The target is a YolD-like family protein from an unclassified Psychrobacillus, or possibly one domain of it. Its binding site lies mostly along a helix that mixes glutamates with aromatic and aliphatic side chains, with neighbouring strands and loops completing the surface.

Target sequence: MMLPEHVSLLREYYEEVKKEPKPVLTEYDYVMISETLELAYTSKGDTKIKRWKNGHYIYNRGTIEEIDAKHRTIHLHDPFYLIPIKLEEIVDITIMD

Starting 63-residue minibinder: QEPNLEGYSPEEKFYIRVKMAKERIRKSGINPKTAAGRAAIKAMKARIKARVIIYKILRALHQ

Modelled complex:
């Protein structure tokens, strides 16, 4: 029989073991991301962004409506929201055709 | 890999492409004395500047 405190400890354990390591980006990645971000913004292309945040990969798809270099943020418009994404979160970007 | 820039590092390739983009503006034939020409040149320069600023930010954040 599991006590309430055992359920809470198991949940904490499962959350910790689900976390993924922070990816290590290379100079190739910085070049690819910066060039593709500019192209996606200019073209308003259908764009997929892979980001890492708090131990998890998050995928977003939409159009790049704004690049705010001063605040290190882009704004991605999907059918539901205008989503602020920090530049530090971005690990991959692809323009869909 | 980068097909036309073999032997260069990713950072070197990036700045070579920036230089090439600046040269394309100079060789574009766009008339800088017209309002449309000035706007086009300004937009092309702004795109180059955005790439460089973003690259530098990403490099600084991920080192």
């Amino acid at each position: 029989m599991m006590l309430p405190e055992h359920v809470s400890l198991l949940r904490e354990y499962y959350e910790e073991v689900k976390k993924e390591p922070k990816p290590v980006l290379t100079e190739y990645d910085y070049v690819m991301i910066s060039e593709t971000l500019e192209l996606a913004y200019t073209s308003k292309g259908d764009t997929k962004i892979k980001r890492w945040k708090n131990g998890h990969y998050i995928y977003n798809r939409g159009t790049i409506e704004e690049i705010d270099a001063k605040h290190r943020t882009i704004h991605l418009h999907d059918p539901f929201y205008l989503i602020p994404i920090k530049l530090e979160e971005i690990v991959d970007i692809t323009i869909m055709d | 890999q980068e097909p036309n820039l073999e032997g260069y590092s990713p950072e070197e390739k990036f700045y070579i492409r920036v230089k090439m983009a600046k040269e394309r503006i100079r060789k574009s034939g766009i008339n800088p004395k017209t309002a449309a020409g000035r706007a086009a040149i300004k937009a092309m320069k702004a795109r180059i500047k955005a790439r460089v600023i973003i690259y530098k930010i990403l490099r600084a954040l991920h080192q």

The binder's first helix placed P10, F14 and R17 against target E27, Y28, V31 and E35. Its second helix ran from R47 and R51, both paired with target E38, through I54, Y55, I57 and L58 to H62, beside target L25 and Y30.

All structures and binding outcomes here were computed, and none was measured. Each step mutated the reference, meaning the best design so far.

## Step 1: Y55K

With Y55K, predicted binding was far weaker. The binder's tyrosine had rested on target Y30 and V31 and hydrogen-bonded to E27. The variant could not be placed reliably, but lysine probably made a poor substitute for the ring, even with an acid nearby.

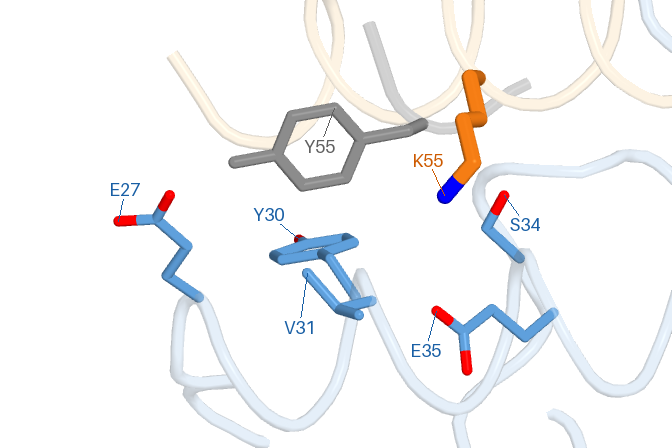
Binder Y55K near target E27, Y30 and V31, with the old side chain in gray, the new one in orange and target residues in blue. Only one of the repeated predictions is pictured each time, with dashes for its possible hydrogen bonds; the text counts only contacts that most of the models share.

## Step 2: F14K

F14K was predicted to be highly damaging. On the binder's first helix, F14 had covered target V31 and touched E35. No dependable binding arrangement emerged, suggesting that covering the valine mattered more than offering the glutamate a positive charge.

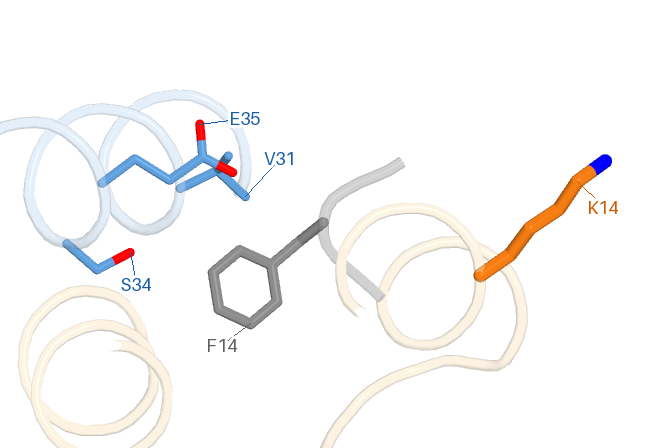
F14K, laid onto the reference pose, beside target V31, S34 and E35.

## Step 3: I54L

I54L strengthened predicted binding and became the reference. Leucine kept isoleucine's contacts with target S34 and I67 and also reached L87. The two side chains are the same size, but leucine branches farther from the backbone, which may suit this hydrophobic patch. Contacts also shifted elsewhere, with binder E11 and Y55 settling against target E27.

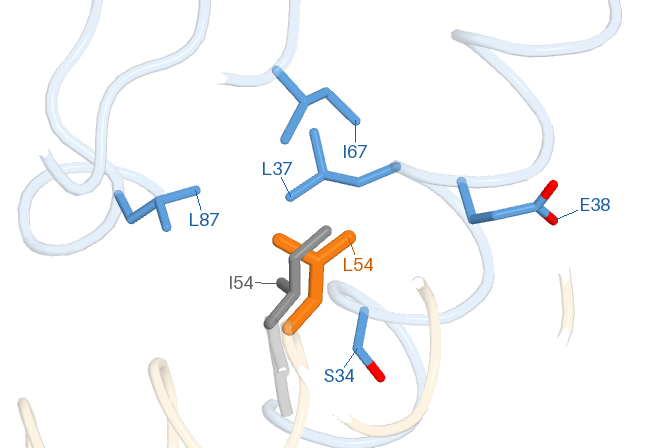
I54L among target S34, L37, I67 and L87.

## Step 4: R47P + R51M + R59A

Predicted binding fell sharply with R47P + R51M + R59A. Binder R47 and R51 had formed salt bridges with target E38, while R59 lay against Y30. Removing those charges and putting proline in a helix could each have hurt, but the variant's position was too uncertain to tell.

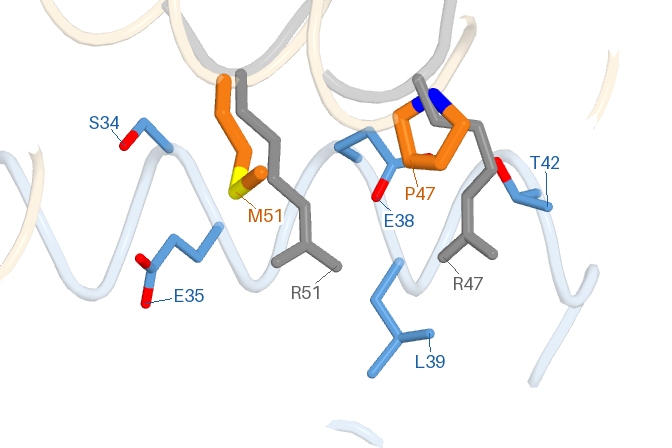
R47P and R51M, laid onto the reference pose, near target E35, E38 and T42.

## Step 5: F14E + R47E + H62D

F14E + R47E + H62D left predicted binding much weaker, with no reliable model of the complex. Acids replaced the binder's ring on target V31, an arginine paired with E38, and the histidine against L25 and Y30. Repulsion from this glutamate-rich site is plausible, though lost packing could also be responsible.

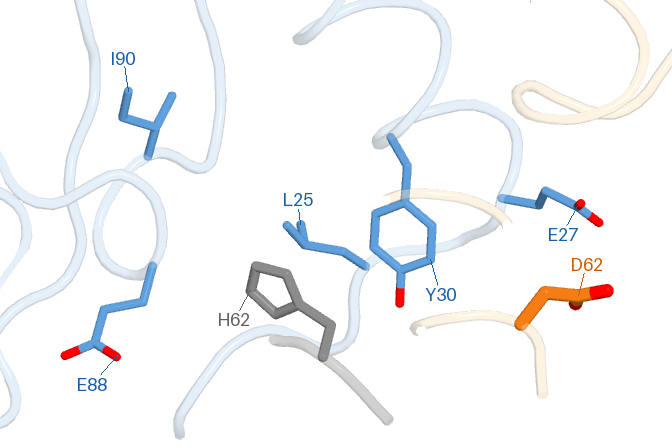
H62D, laid onto the reference pose, near target L25, Y30 and E88.

## Step 6: Y55W

Y55W was predicted to be very damaging. Tryptophan still lay on target Y30 and V31 but lost the tyrosine's hydrogen bond and packing with E27. On the first helix, binder P10 lost target Y28, E11 lost its packing on E27, and F14 lost E35. The larger ring may have nudged that helix away.

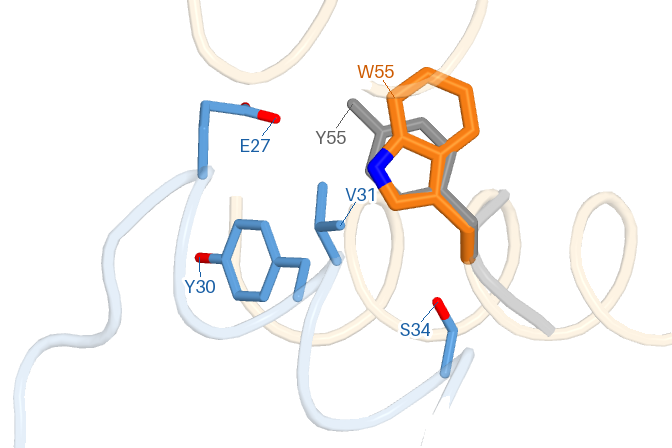
Y55W beside target E27, Y30 and V31.

## Step 7: A50L + R59K + L61I

A50L + R59K + L61I was predicted to be advantageous, and all three mutations were carried forward. Binder A50 had only grazed target E38, whereas leucine packed against E38, Y41 and I67. K59 stayed on Y30, and I61 kept L87 and E88 while giving up R72. Binder E11 gained a backbone hydrogen bond to target E27 as Y55 lost its hold on that residue.

The extra hydrophobic coverage at position 50 is an appealing explanation, but that mutation was never tested alone.

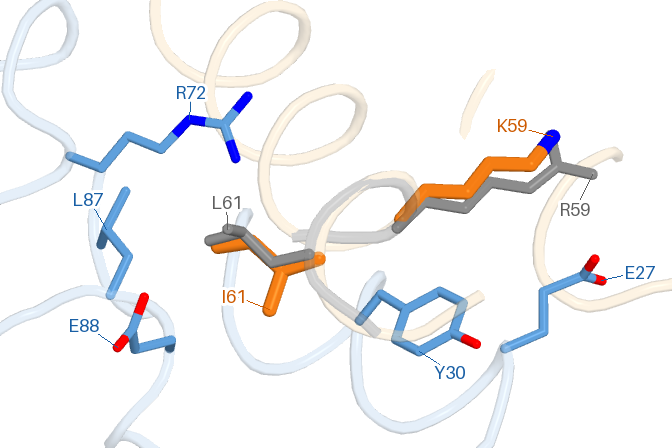
R59K and L61I near target Y30, R72, L87 and E88.

## Step 8: R51N + L54M + Y55W

For R51N + L54M + Y55W, predicted binding was far weaker and the binding arrangement unresolved. The mutations replaced the binder's R51 salt bridge partner for target E38, the leucine against S34, L37, I67 and L87, and the tyrosine on Y30 and V31. Since Y55W had fared badly alone, this revealed little about the other two.

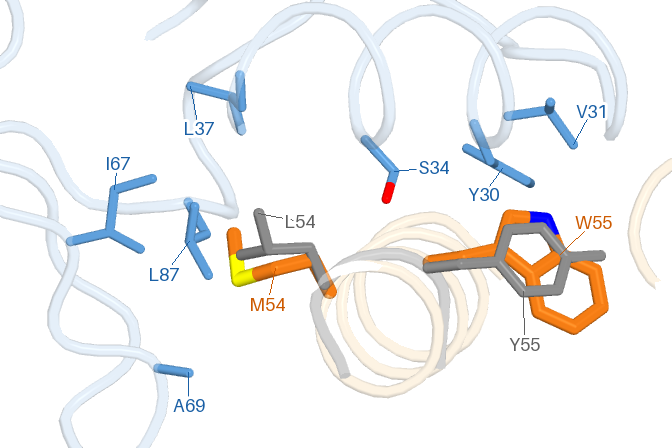
L54M and Y55W near target Y30, V31, L37, I67 and L87.

## Step 9: Y55A

Y55A greatly weakened predicted binding. Where tyrosine had covered target Y30 and V31, alanine merely brushed Y30 and S34. Binder P10 also lost target E27 and Y28, and a new salt bridge from binder K13 to E27 did not compensate. With both smaller and larger replacements faring badly, position 55 appeared to need a close fit.

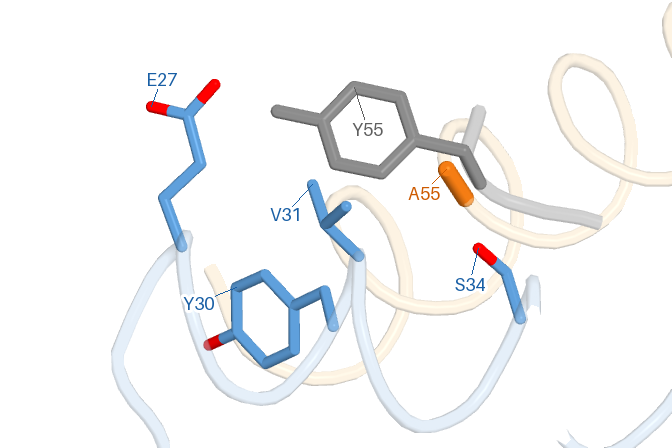
Y55A facing target Y30, V31 and S34.

## Step 10: E11R

E11R was predicted to be tolerated, with little change, so the reference stayed. Arginine still packed on target E27 and removed the pairing of like charges, but the backbone hydrogen bond disappeared. Binder Y55 regained its hydrogen bond to E27, and K59 formed a salt bridge with it. These gains and losses may have cancelled out.

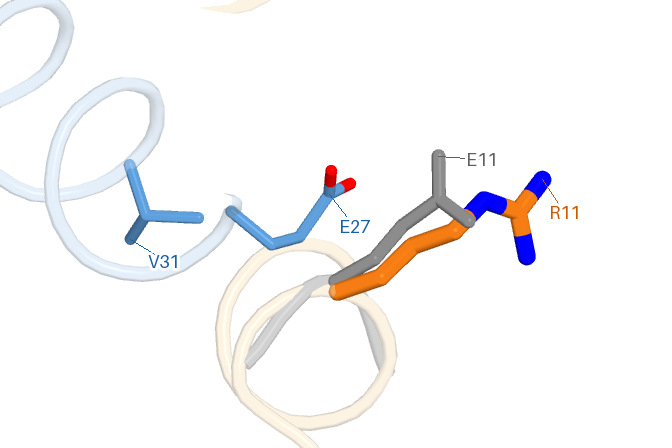
E11R beside target E27 and V31.

## Step 11: P10H

Predicted binding was essentially unchanged by P10H, which was not kept. Like the binder's proline, histidine lay against target E27 and Y28, and it added a backbone hydrogen bond to E27. Either ring seemed adequate here, and the extra bond brought no clear benefit.

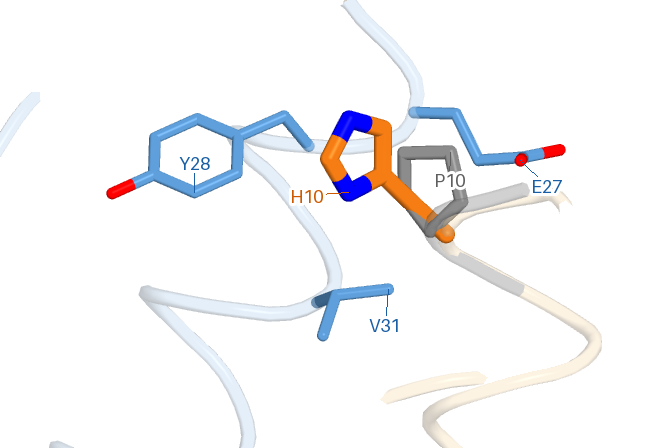
P10H against target E27 and Y28.

## Step 12: R51K

R51K was also predicted to be tolerated, without displacing the reference. Lysine lost the arginine's salt bridge to target E38 but packed against both E35 and E38. A long, positive side chain near these acids was apparently enough, even without that particular bridge.

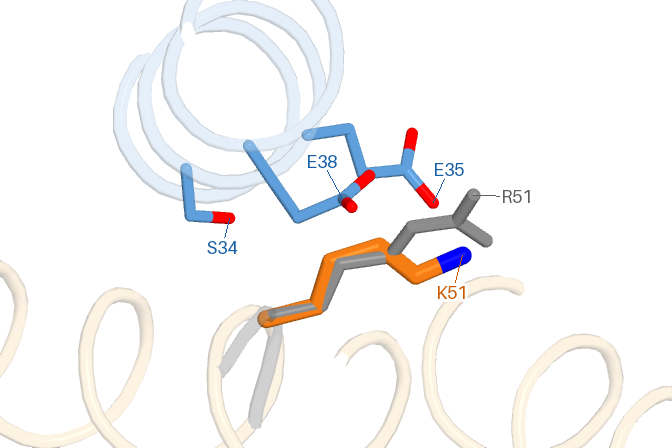
R51K near target S34, E35 and E38.

## Step 13: K59R

K59R made little difference to predicted binding, and lysine was retained. Both binder side chains lay against target Y30. Because this mutation reversed part of step 7, it suggested that the earlier gain came from A50L, L61I or the two together.

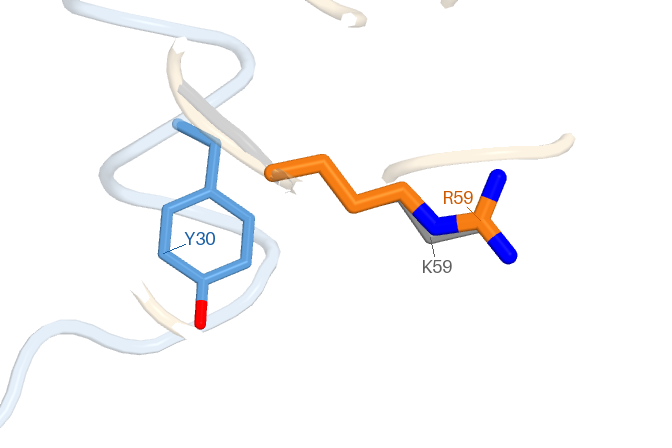
K59R beside target Y30.

## Step 14: E11D

With E11D, predicted binding was weaker. The shorter acid remained close to the negative charge of target E27 but lost both the packing and the backbone hydrogen bond. Arginine had lost that bond too without a net cost, so binder position 11 may need enough reach to touch E27, especially if it carries a like charge.

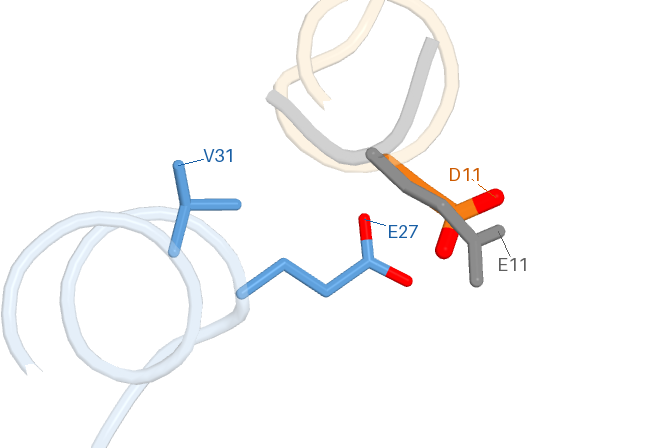
E11D near target E27 and V31.

## Step 15: P10L + F14R + Y55H

P10L + F14R + Y55H was predicted to be severely damaging. Histidine preserved the packing on target Y30 and V31 and hydrogen-bonded to E27. However, binder L10 and R14 made no consistent contact, abandoning Y28 and the phenylalanine's place on V31 and E35, and E11 lost E27. This pointed to a loosened first helix, though no single mutation could be blamed.

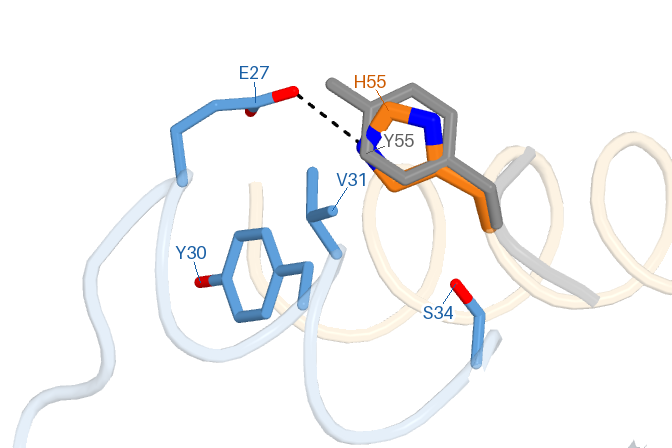
Y55H beside target E27, Y30 and V31.

## Step 16: K59W

Predicted binding became much weaker with K59W. The binder's tryptophan kept lysine's contact with target Y30 and added one with E27, so the contacts did not explain the drop. Since lysine and arginine performed alike, a flexible, positive side chain may suit this acidic edge better than a bulky ring.

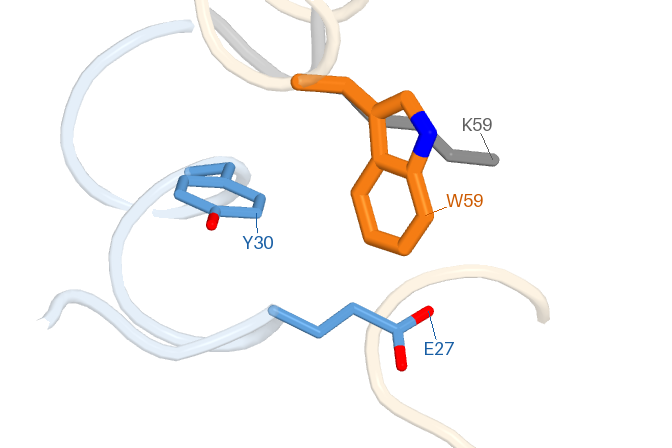
K59W near target E27 and Y30.

## Step 17: R17A + R51I + Y55Q

R17A + R51I + Y55Q was predicted to be strongly damaging and gave no trustworthy placement. The binder lost the arginines paired with target E35 and E38, along with the ring on Y30 and V31. Given the earlier results at position 55, Y55Q alone might have sufficed, leaving the importance of R17 unsettled.

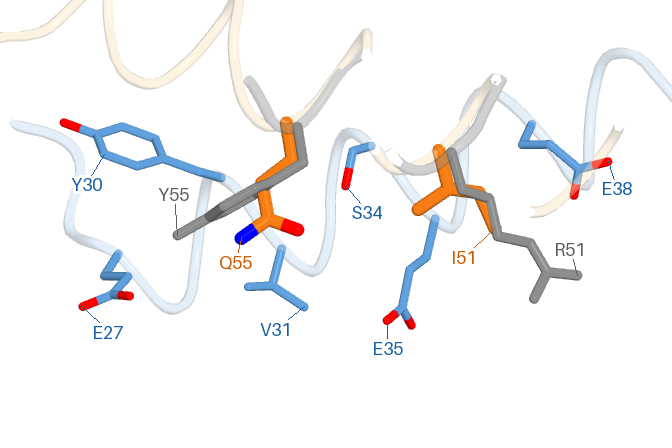
R51I and Y55Q near target Y30, V31, E35 and E38.

## Step 18: R47K + L50F + L54I

R47K + L50F + L54I made predicted binding far weaker. Binder K47 kept target T42 but lost E38, including the salt bridge. F50 held I67 but not E38 or Y41, and I54 retained S34 while losing L37, I67 and L87. These conservative-looking swaps each shed contacts, although their separate costs are unknown.

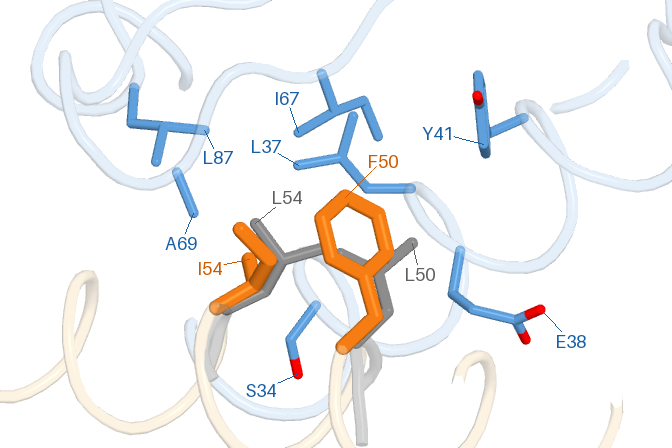
L50F and L54I among target L37, E38, Y41, I67 and L87.

## The final design

The best design was the reference from step 7, carrying A50L + I54L + R59K + L61I. Its modelled interface was confident, and its predicted binding was far stronger than the starting binder's.

Final sequence: QEPNLEGYSPEEKFYIRVKMAKERIRKSGINPKTAAGRAAIKAMKARIKLRVILYKILKAIHQ

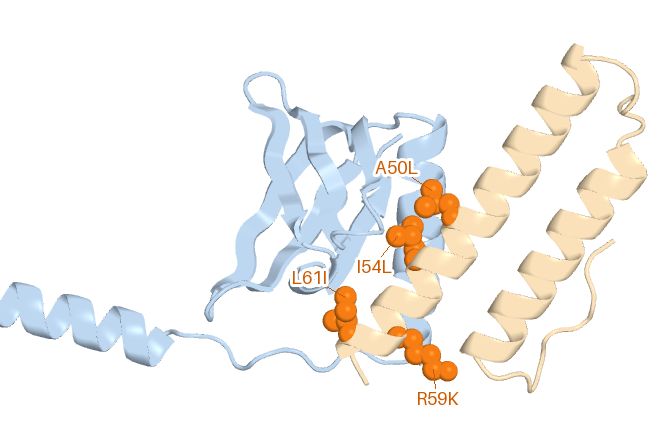
The whole final complex, with the target in pale blue, the binder in pale orange and side chains that differ from the start as orange spheres.

## What this target wants

The predictions favor a closely fitted hydrophobic face spread over both binder helices. The clearest preferences are F14 on target V31, Y55 on Y30 and V31, and leucine rather than isoleucine at 54, against L37, I67 and L87. Binder L50 extends that face to target Y41, and I61 meets L87 and E88, though their benefit was only seen together. Binder I57, L58 and H62 complete the surface but were never varied alone.

Around this face, the predictions favor long, positive side chains, with arginine or lysine serving at binder positions 51 and 59. R17 and R47 pair with target E35 and E38, though their individual value remains uncertain. Position 10 accepts proline or histidine, and position 11 glutamate or arginine.

The changes predicted to be worth avoiding are lysine at 14, lysine, alanine or tryptophan at 55, tryptophan at 59 and aspartate at 11. Combinations that strip several positive charges or add several acids also look risky. Overall, the models favor preserving the packing on both helices over adding bulk or an extra polar bond.